# Design review: a nanobody against a cyanobacterial Tox-PL-2 domain-containing protein

Target sequence: MSNNSQFPDEQIYQQIAQIIQKYKLLECAECAAAIKNWLKANQINGIHLKIKLVGRGLFIVSKRWDNGQTSITQNGTHYGIEARGKVFDNLSTFGLTREEWIVDFDCPSGKFIIEEIEKF

Starting nanobody: QWQLVESGGGLVQAGGSLRLSCTASGFPISRANTGWYRQTAGNEREWVAFIGSDGDIDYADSVKGRFTISRDNAKNTVYLQMNSLKPEDTAVYYCAALARRDGRLPPYWGQGTPVTVSS

Computed backbone of the complex, before any changes:
Amino acid sequence: MSNNSQFPDEQIYQQIAQIIQKYKLLECAECAAAIKNWLKANQINGIHLKIKLVGRGLFIVSKRWDNGQTSITQNGTHYGIEARGKVFDNLSTFGLTREEWIVDFDCPSGKFIIEEIEKF
Amino acid sequence: QWQLVESGGGLVQAGGSLRLSCTASGFPISRANTGWYRQTAGNEREWVAFIGSDGDIDYADSVKGRFTISRDNAKNTVYLQMNSLKPEDTAVYYCAALARRDGRLPPYWGQGTPVTVSS
């Protein structure tokens, strides 16, 4: 599938950063939806990603938020949107490669399940 | 300082029992969701047991029927009673908790207590 967008990657990243700034901790689903809707409206392909805990999870932490001093979730799930080689979520205005994004998280078991819930 | 401290680990023969304790300082364990986890050398931690602030309890399949999680709010402690121990249960056992505090969700991690089950 060709990457047939009229926008340079940096313009896309800056627009996503502006969207992210409107969302707070524990609003990862709303943030992901807003990013996805903007990308779809501009015919930019992406992947809607979900991280969840194995077993009965307690918390997920991220170095990007409060240096890992607070849980970024109440239900053991978190979402991100991958576009143009970067994954974006509500925790920072910059994107990460998928590998960087996954290893940024920690939890008591040290294990996550990663799902691609929609390719668009 | 808010923390969790595990204790009760040690060396035990297969078929034996141990009770692990996870004592909270600086926050009420009654308001926390608490879990037990274990890690063998070189492996990531695996979930073992859970007790919610509401009293909901759950176990990993590998320990159901042998392990029991409980809580004593007066002692601010969560216990893991481990019966019918097997060499495969050898691990460092950790407790972890998530408590609500002033509108925040601070996570708490123990440092671990080693358990060795000899054949």
């Amino acid at each position: 599938m060709s990457n047939n967008s009229q926008f340079p990657d940096e313009q896309i990243y800056q627009q996503i950063a502006q969207i992210i700034q409107k969302y707070k901790l524990l609003e990862c689903a709303e943030c992901a939806a807003a990013i996805k809707n903007w990308l779809k409206a501009n015919q930019i392909n992406g992947i809607h990603l979900k991280i969840k805990l194995v077993g009965r999870g307690l918390f997920i932490v991220s170095k990007r938020w409060d240096n890992g001093q607070t849980s970024i979730t109440q239900n053991g799930t978190h979402y991100g949107i991958e576009a143009r080689g970067k994954v974006f979520d509500n925790l920072s205005t910059f994107g990460l490669t998928r590998e960087e994004w996954i290893v940024d998280f920690d939890c008591p078991s040290g294990k996550f399940i990663i799902e691609e819930i929609e390719k668009f | 300082q808010w923390q969790l401290v595990e204790s009760g680990g040690g060396l035990v023969q297969a078929g034996g029992s141990l009770r692990l304790s996870c004592t909270a300082s600086g926050f009420p364990i009654s308001r926390a969701n608490t879990g037990w986890y274990r890690q063998t050398a070189g492996n990531e931690r695996e979930w073992v047991a859970f007790i919610g602030s509401d009293g909901d309890i759950d176990y990993a399949d590998s320990v159901k029927g042998r392990f029991t999680i409980s809580r004593d709010n007066a002692k601010n402690t969560v216990y893991l009673q481990m019966n019918s121990l097997k060499p495969e249960d050898t691990a460092v056992y950790y407790c972890a908790a998530l408590a609500r505090r002033d509108g925040r969700l601070p996570p708490y991690w123990g440092q671990g207590t080693p358990v060795t089950v000899s054949s």

The site on this Tox-PL-2 domain-containing protein from Cyanophyceae was made of loops. Target Leu58, Phe59 and Pro108 formed a hydrophobic patch, covered by the binder's framework, CDR2 and CDR3. Target Arg56 paired with binder Asp56 and Asp58, while CDR3 also reached target Leu26, Asp66, Thr70, Ser71 and Gln74. Numbering is sequential along each chain and follows no antibody scheme.

All structures and binding outcomes were computed, and none was tested experimentally.

## 1. P28T and D58N

Per the model, binding after P28T and D58N moved sharply upward from the starting baseline. Binder position 28 made no lasting contact as either residue. In CDR2, Asn58 still lay against target Arg56 but gave up the aspartate's salt bridge, and binder Asp56 lost its bridge too. Binder Asn33 gained a hydrogen bond to the target Gln74 backbone, and binder Trp47 reached target Gly57. These shifts did not clearly explain the gain or single out either edit. Both were carried forward.

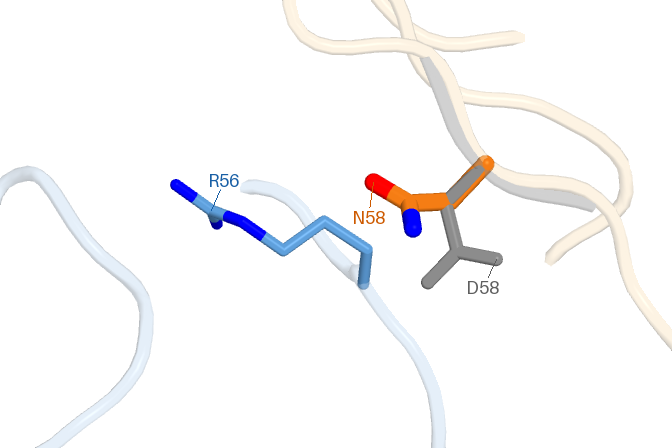
D58N beside target Arg56, with the old binder laid onto the new pose, the old side chain gray, the new orange and the target blue. Dashes in these pictures mark polar contacts in a single prediction; the text goes by what most predictions agree on, which may be fewer bonds.

## 2. N58Q and L98T

In predicted binding, N58Q with L98T was a large step backward from the baseline. Binder Asn58 had rested on target Arg56, and CDR3 Leu98 on target Leu58, Phe59 and Ser71. The variant could not be placed reliably, so its new contacts were unknown.

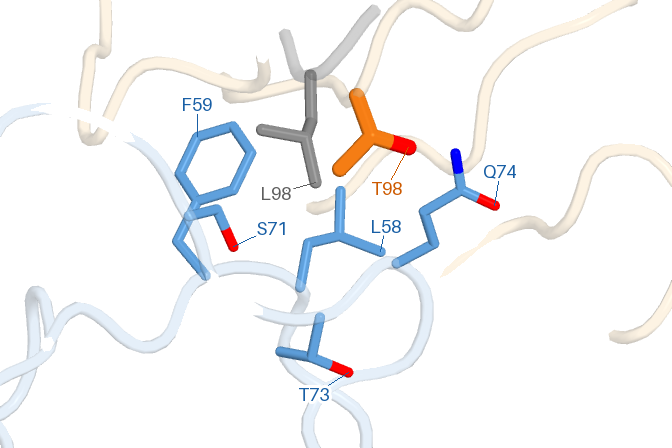
L98T with target Leu58, Phe59 and Ser71.

## 3. L98Y and L105H

The form with L98Y and L105H was predicted to perform far worse than the baseline, and its position was uncertain. CDR3 Leu105 had contacted target Leu26, Ser71 and Gln74 while its backbone hydrogen-bonded to target Thr70 and Ser71. Polar rings may have fitted poorly in place of one or both leucines.

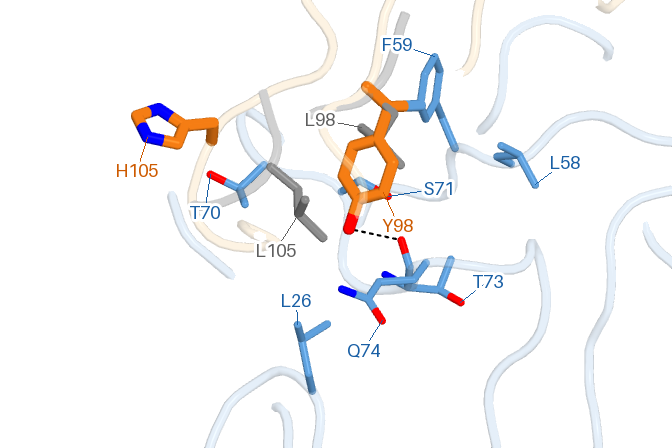
L98Y and L105H with target Leu26, Leu58, Phe59 and Ser71.

## 4. L98F and R100L

After L98F and R100L, the binder was expected to bind much more loosely than the baseline. No dependable complex emerged. Leucine could not reproduce the hydrogen bond from binder Arg100 to target Gln74, and phenylalanine may have crowded target Leu58 and Phe59, but the two effects were not separated.

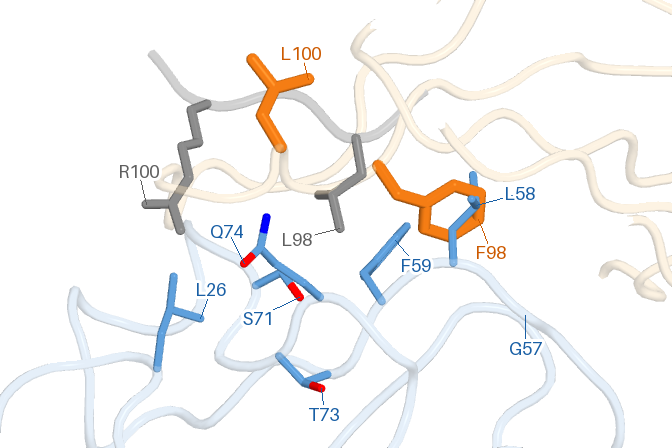
L98F and R100L laid onto the earlier pose, with target Leu58, Phe59 and Gln74.

## 5. N58V and L105I

With N58V and L105I introduced, the computed verdict was severe impairment. Binder Val58 still met target Arg56. Binder Ile105 kept target Leu26 and the backbone pairing with Ser71, but lost the Gln74 contact and the Thr70 hydrogen bond. Binder Asn33 and Tyr37 also lost hydrogen bonds to the target backbone. Both new side chains branch close to the main chain, which may have disturbed the fit.

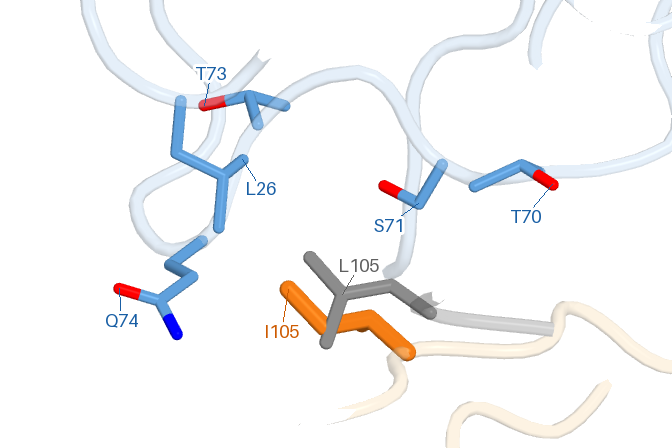
L105I with target Leu26, Thr70, Ser71 and Gln74.

## 6. R104H and L105S

Modelled binding after R104H and L105S fell far below the baseline, with no trustworthy placement. CDR3 Arg104 had formed a salt bridge with target Asp66, which a shorter, mostly neutral histidine would struggle to keep. Serine also lacked the hydrophobic bulk that binder Leu105 had offered target Leu26.

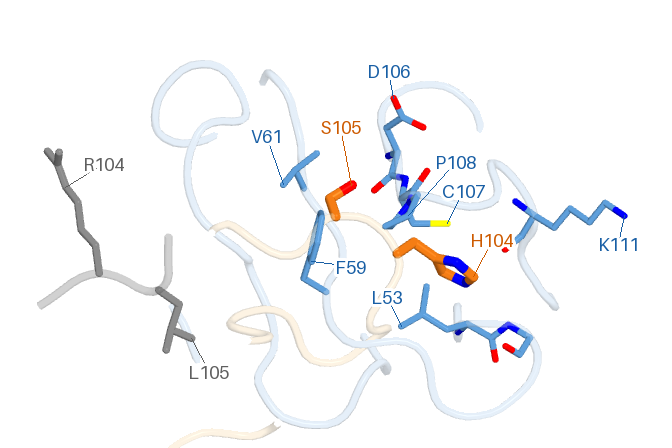
R104H and L105S laid onto the earlier pose, with target Phe59, Val61 and Pro108 among the residues drawn.

## 7. A96L

For predicted binding, A96L was a major setback from the baseline. Binder Ala96, at the start of CDR3, had only grazed target Leu58, yet the leucine variant found no convincing position. This single edit suggested that a lightly contacting residue could still have little room to grow.

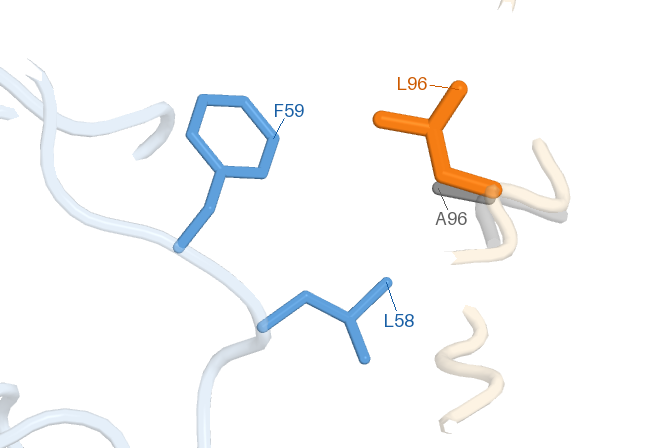
A96L laid onto the earlier pose, with target Leu58 and Phe59.

## 8. G35Q and A96T

The form with G35Q and A96T performed far worse than the baseline in the model. Binder Gly35, in CDR1, and Ala96 had both brushed target Leu58. The new arrangement was unresolved, but larger, polar side chains plausibly suited that hydrophobic neighbour poorly.

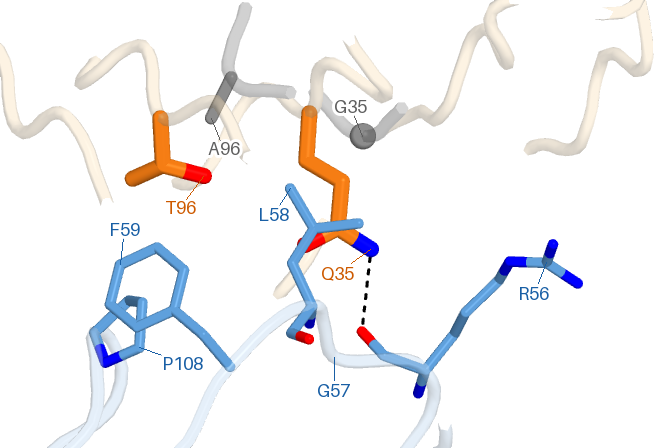
G35Q and A96T with target Leu58, Phe59 and Pro108.

## 9. L98G and R104H

After L98G and R104H, the binder was predicted to hold far more loosely than the baseline and could not be positioned with confidence. Glycine removed the side chain covering target Leu58 and Phe59, while histidine probably weakened the pairing with target Asp66. Either could have contributed.

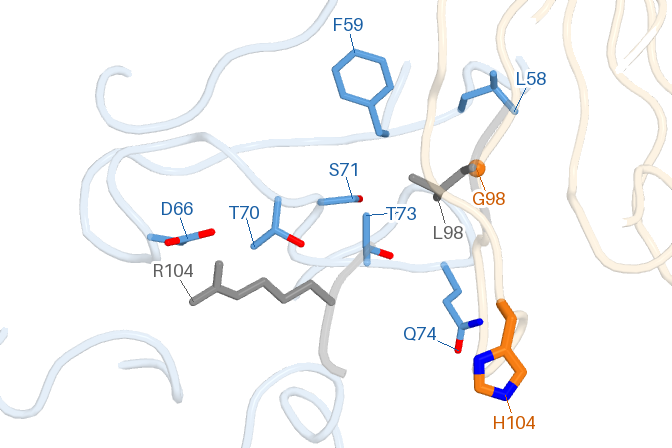
L98G and R104H laid onto the earlier pose, with target Leu58, Phe59 and Asp66.

## 10. F50G and L105N

For F50G with L105N, the predicted verdict was heavy impairment. CDR2 Phe50 had lain across target Arg56 and Leu58, and binder Leu105 against target Leu26. Stripping nonpolar surface from both places was a plausible cause, though there was no reliable complex to check.

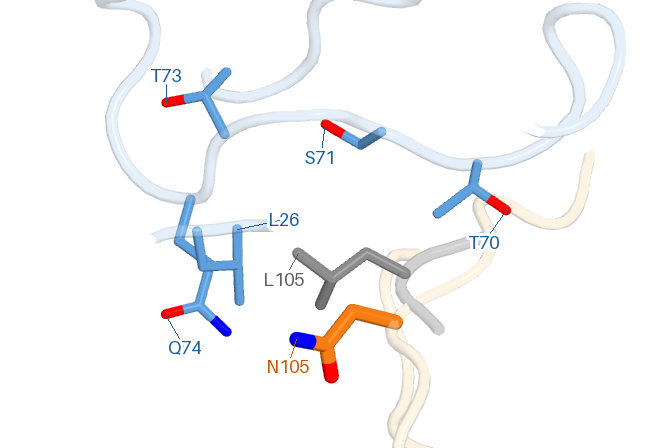
L105N with target Leu26, Ser71 and Gln74.

## 11. P106I

Per the model, P106I moved binding upward from the baseline. CDR3 Pro106 had skimmed target Gln69 and Thr70, and isoleucine skimmed only Gln69. In the binder framework, Tyr37 and Arg45 gained contact with target Ser109, and Glu44 with target Lys111. Binder Tyr37 let go of target Leu58, and binder Asn33 lost its bond to target Gln74. Replacing the rigid proline may have let the binder settle differently. P106I joined the baseline.

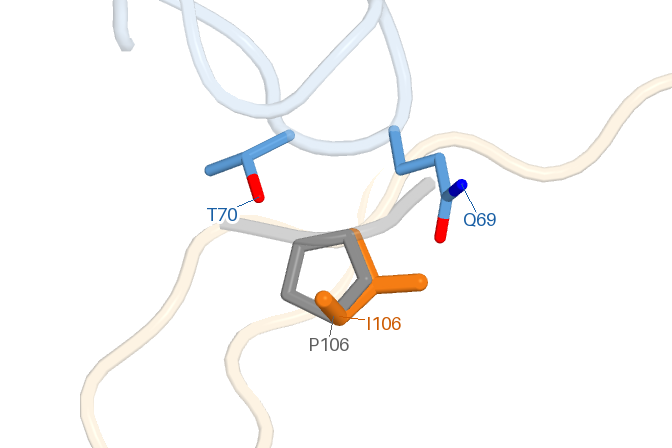
P106I with target Gln69 and Thr70.

## 12. L98T

In computed binding, L98T alone was a step backward from the new baseline. Binder Leu98 had covered target Leu58 and Phe59, whereas threonine reached only Phe59. Binder Tyr37 regained target Leu58, but this apparently did not make up for the shorter, more polar side chain.

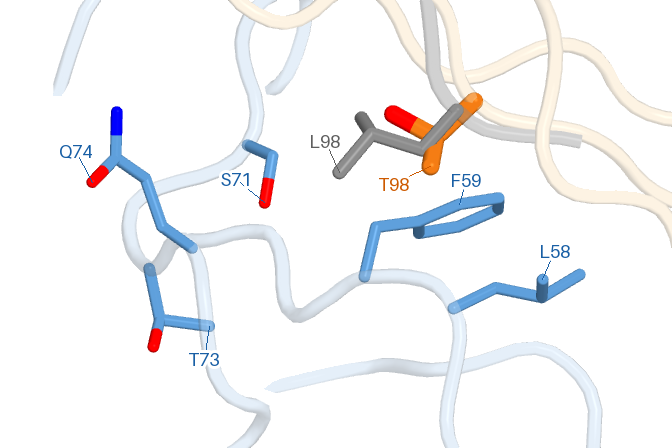
L98T with target Leu58, Phe59 and Ser71.

## 13. G35I and L98W

The form with G35I and L98W was predicted to fare much worse than the baseline and yielded no credible placement. Binder Gly35 and Leu98 had both bordered target Leu58, so enlarging them together may have overfilled that space.

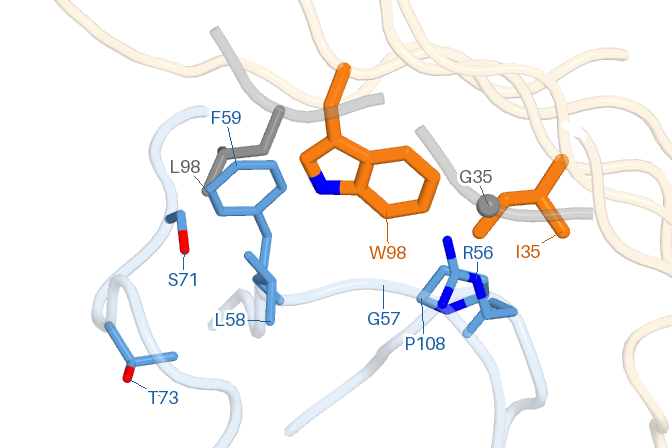
G35I and L98W with target Leu58, Phe59 and Pro108.

## 14. G35L

After G35L, the binder was expected to bind more loosely than the baseline. Where glycine had hardly reached target Leu58, leucine pressed against both it and target Pro108. Binder Arg45 gained a salt bridge to target Asp106 and a hydrogen bond to the target Cys107 backbone, while binder Tyr37 lost target Ser109. The mostly added contacts did not explain the decline, though strain from the extra bulk was possible.

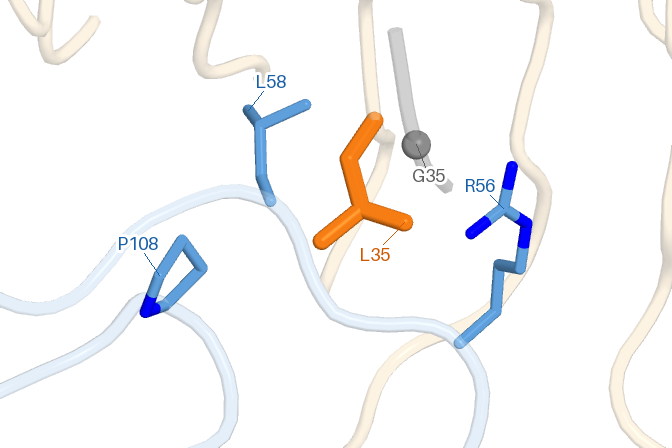
G35L with target Arg56, Leu58 and Pro108.

## 15. G35Y and R100Y

With G35Y and R100Y introduced, the model's verdict was strong impairment, and the binding geometry was uncertain. Binder Gly35 had made only glancing contact with target Leu58, as had binder Arg100 with target Gln74. A ring at position 35 may not have fitted, although its effect was not isolated.

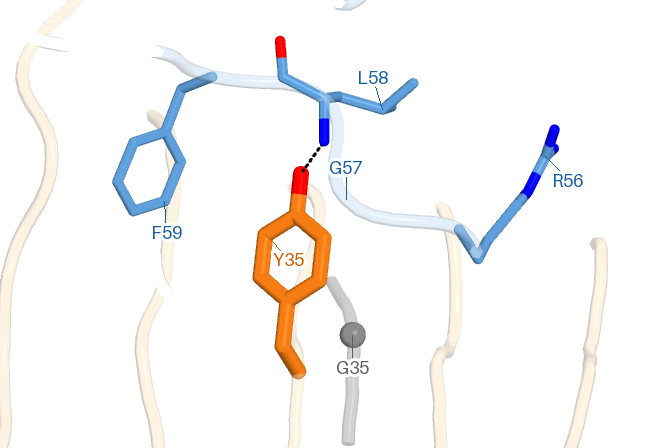
G35Y with target Arg56, Gly57, Leu58 and Phe59.

## 16. T34V and G35Y

Predicted binding after T34V and G35Y dropped far below the baseline. Both CDR1 positions had lightly touched target Leu58, and the variant had no well-defined position. Crowding at binder position 35 was again plausible, but T34V may have contributed.

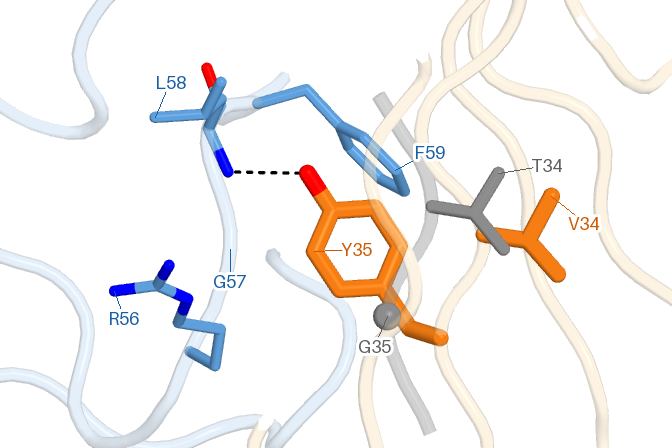
T34V and G35Y with target Arg56, Gly57, Leu58 and Phe59.

## The best design and what the target favored

Design 11, carrying P28T, D58N and P106I, was the best overall. Its predicted binding was far better than that of the start, and its interface was modelled with confidence.

Final sequence: QWQLVESGGGLVQAGGSLRLSCTASGFTISRANTGWYRQTAGNEREWVAFIGSDGDINYADSVKGRFTISRDNAKNTVYLQMNSLKPEDTAVYYCAALARRDGRLIPYWGQGTPVTVSS

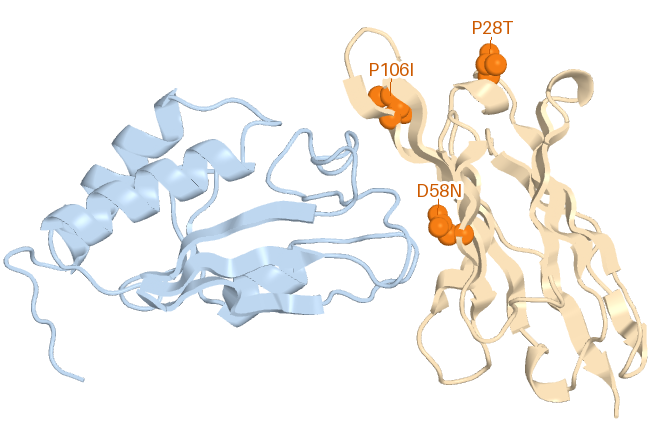
The whole final complex, with the target pale blue, the binder pale orange and the side chains changed from the start as orange spheres.

The predictions favored close hydrophobic cover of target Leu58, Phe59 and Pro108, supplied by binder Tyr37, Phe50, Ala96, Leu98, Pro107 and Trp109. Around target Arg56, the best design placed binder Trp47 and Phe50, a salt bridge from Asp56 and a hydrogen bond from neutral Asn58, whose benefit was seen only together with Thr28. In CDR3, it kept positively charged Arg104 opposite target Asp66, and Leu105 against target Leu26 and Gln74 with its backbone paired to target Ser71. Isoleucine was preferred over proline at binder position 106.

Single edits argued against enlarging binder Gly35 or Ala96 to leucine and against shortening Leu98 to threonine. Every design that replaced binder Phe50, Arg100, Arg104 or Leu105, or put an aromatic at 35 or 98, also fared far worse, though always alongside a second edit. Overall, the predictions favored a binder with small residues at 35 and 96, leucines at 98 and 105, and no added bulk around target Leu58.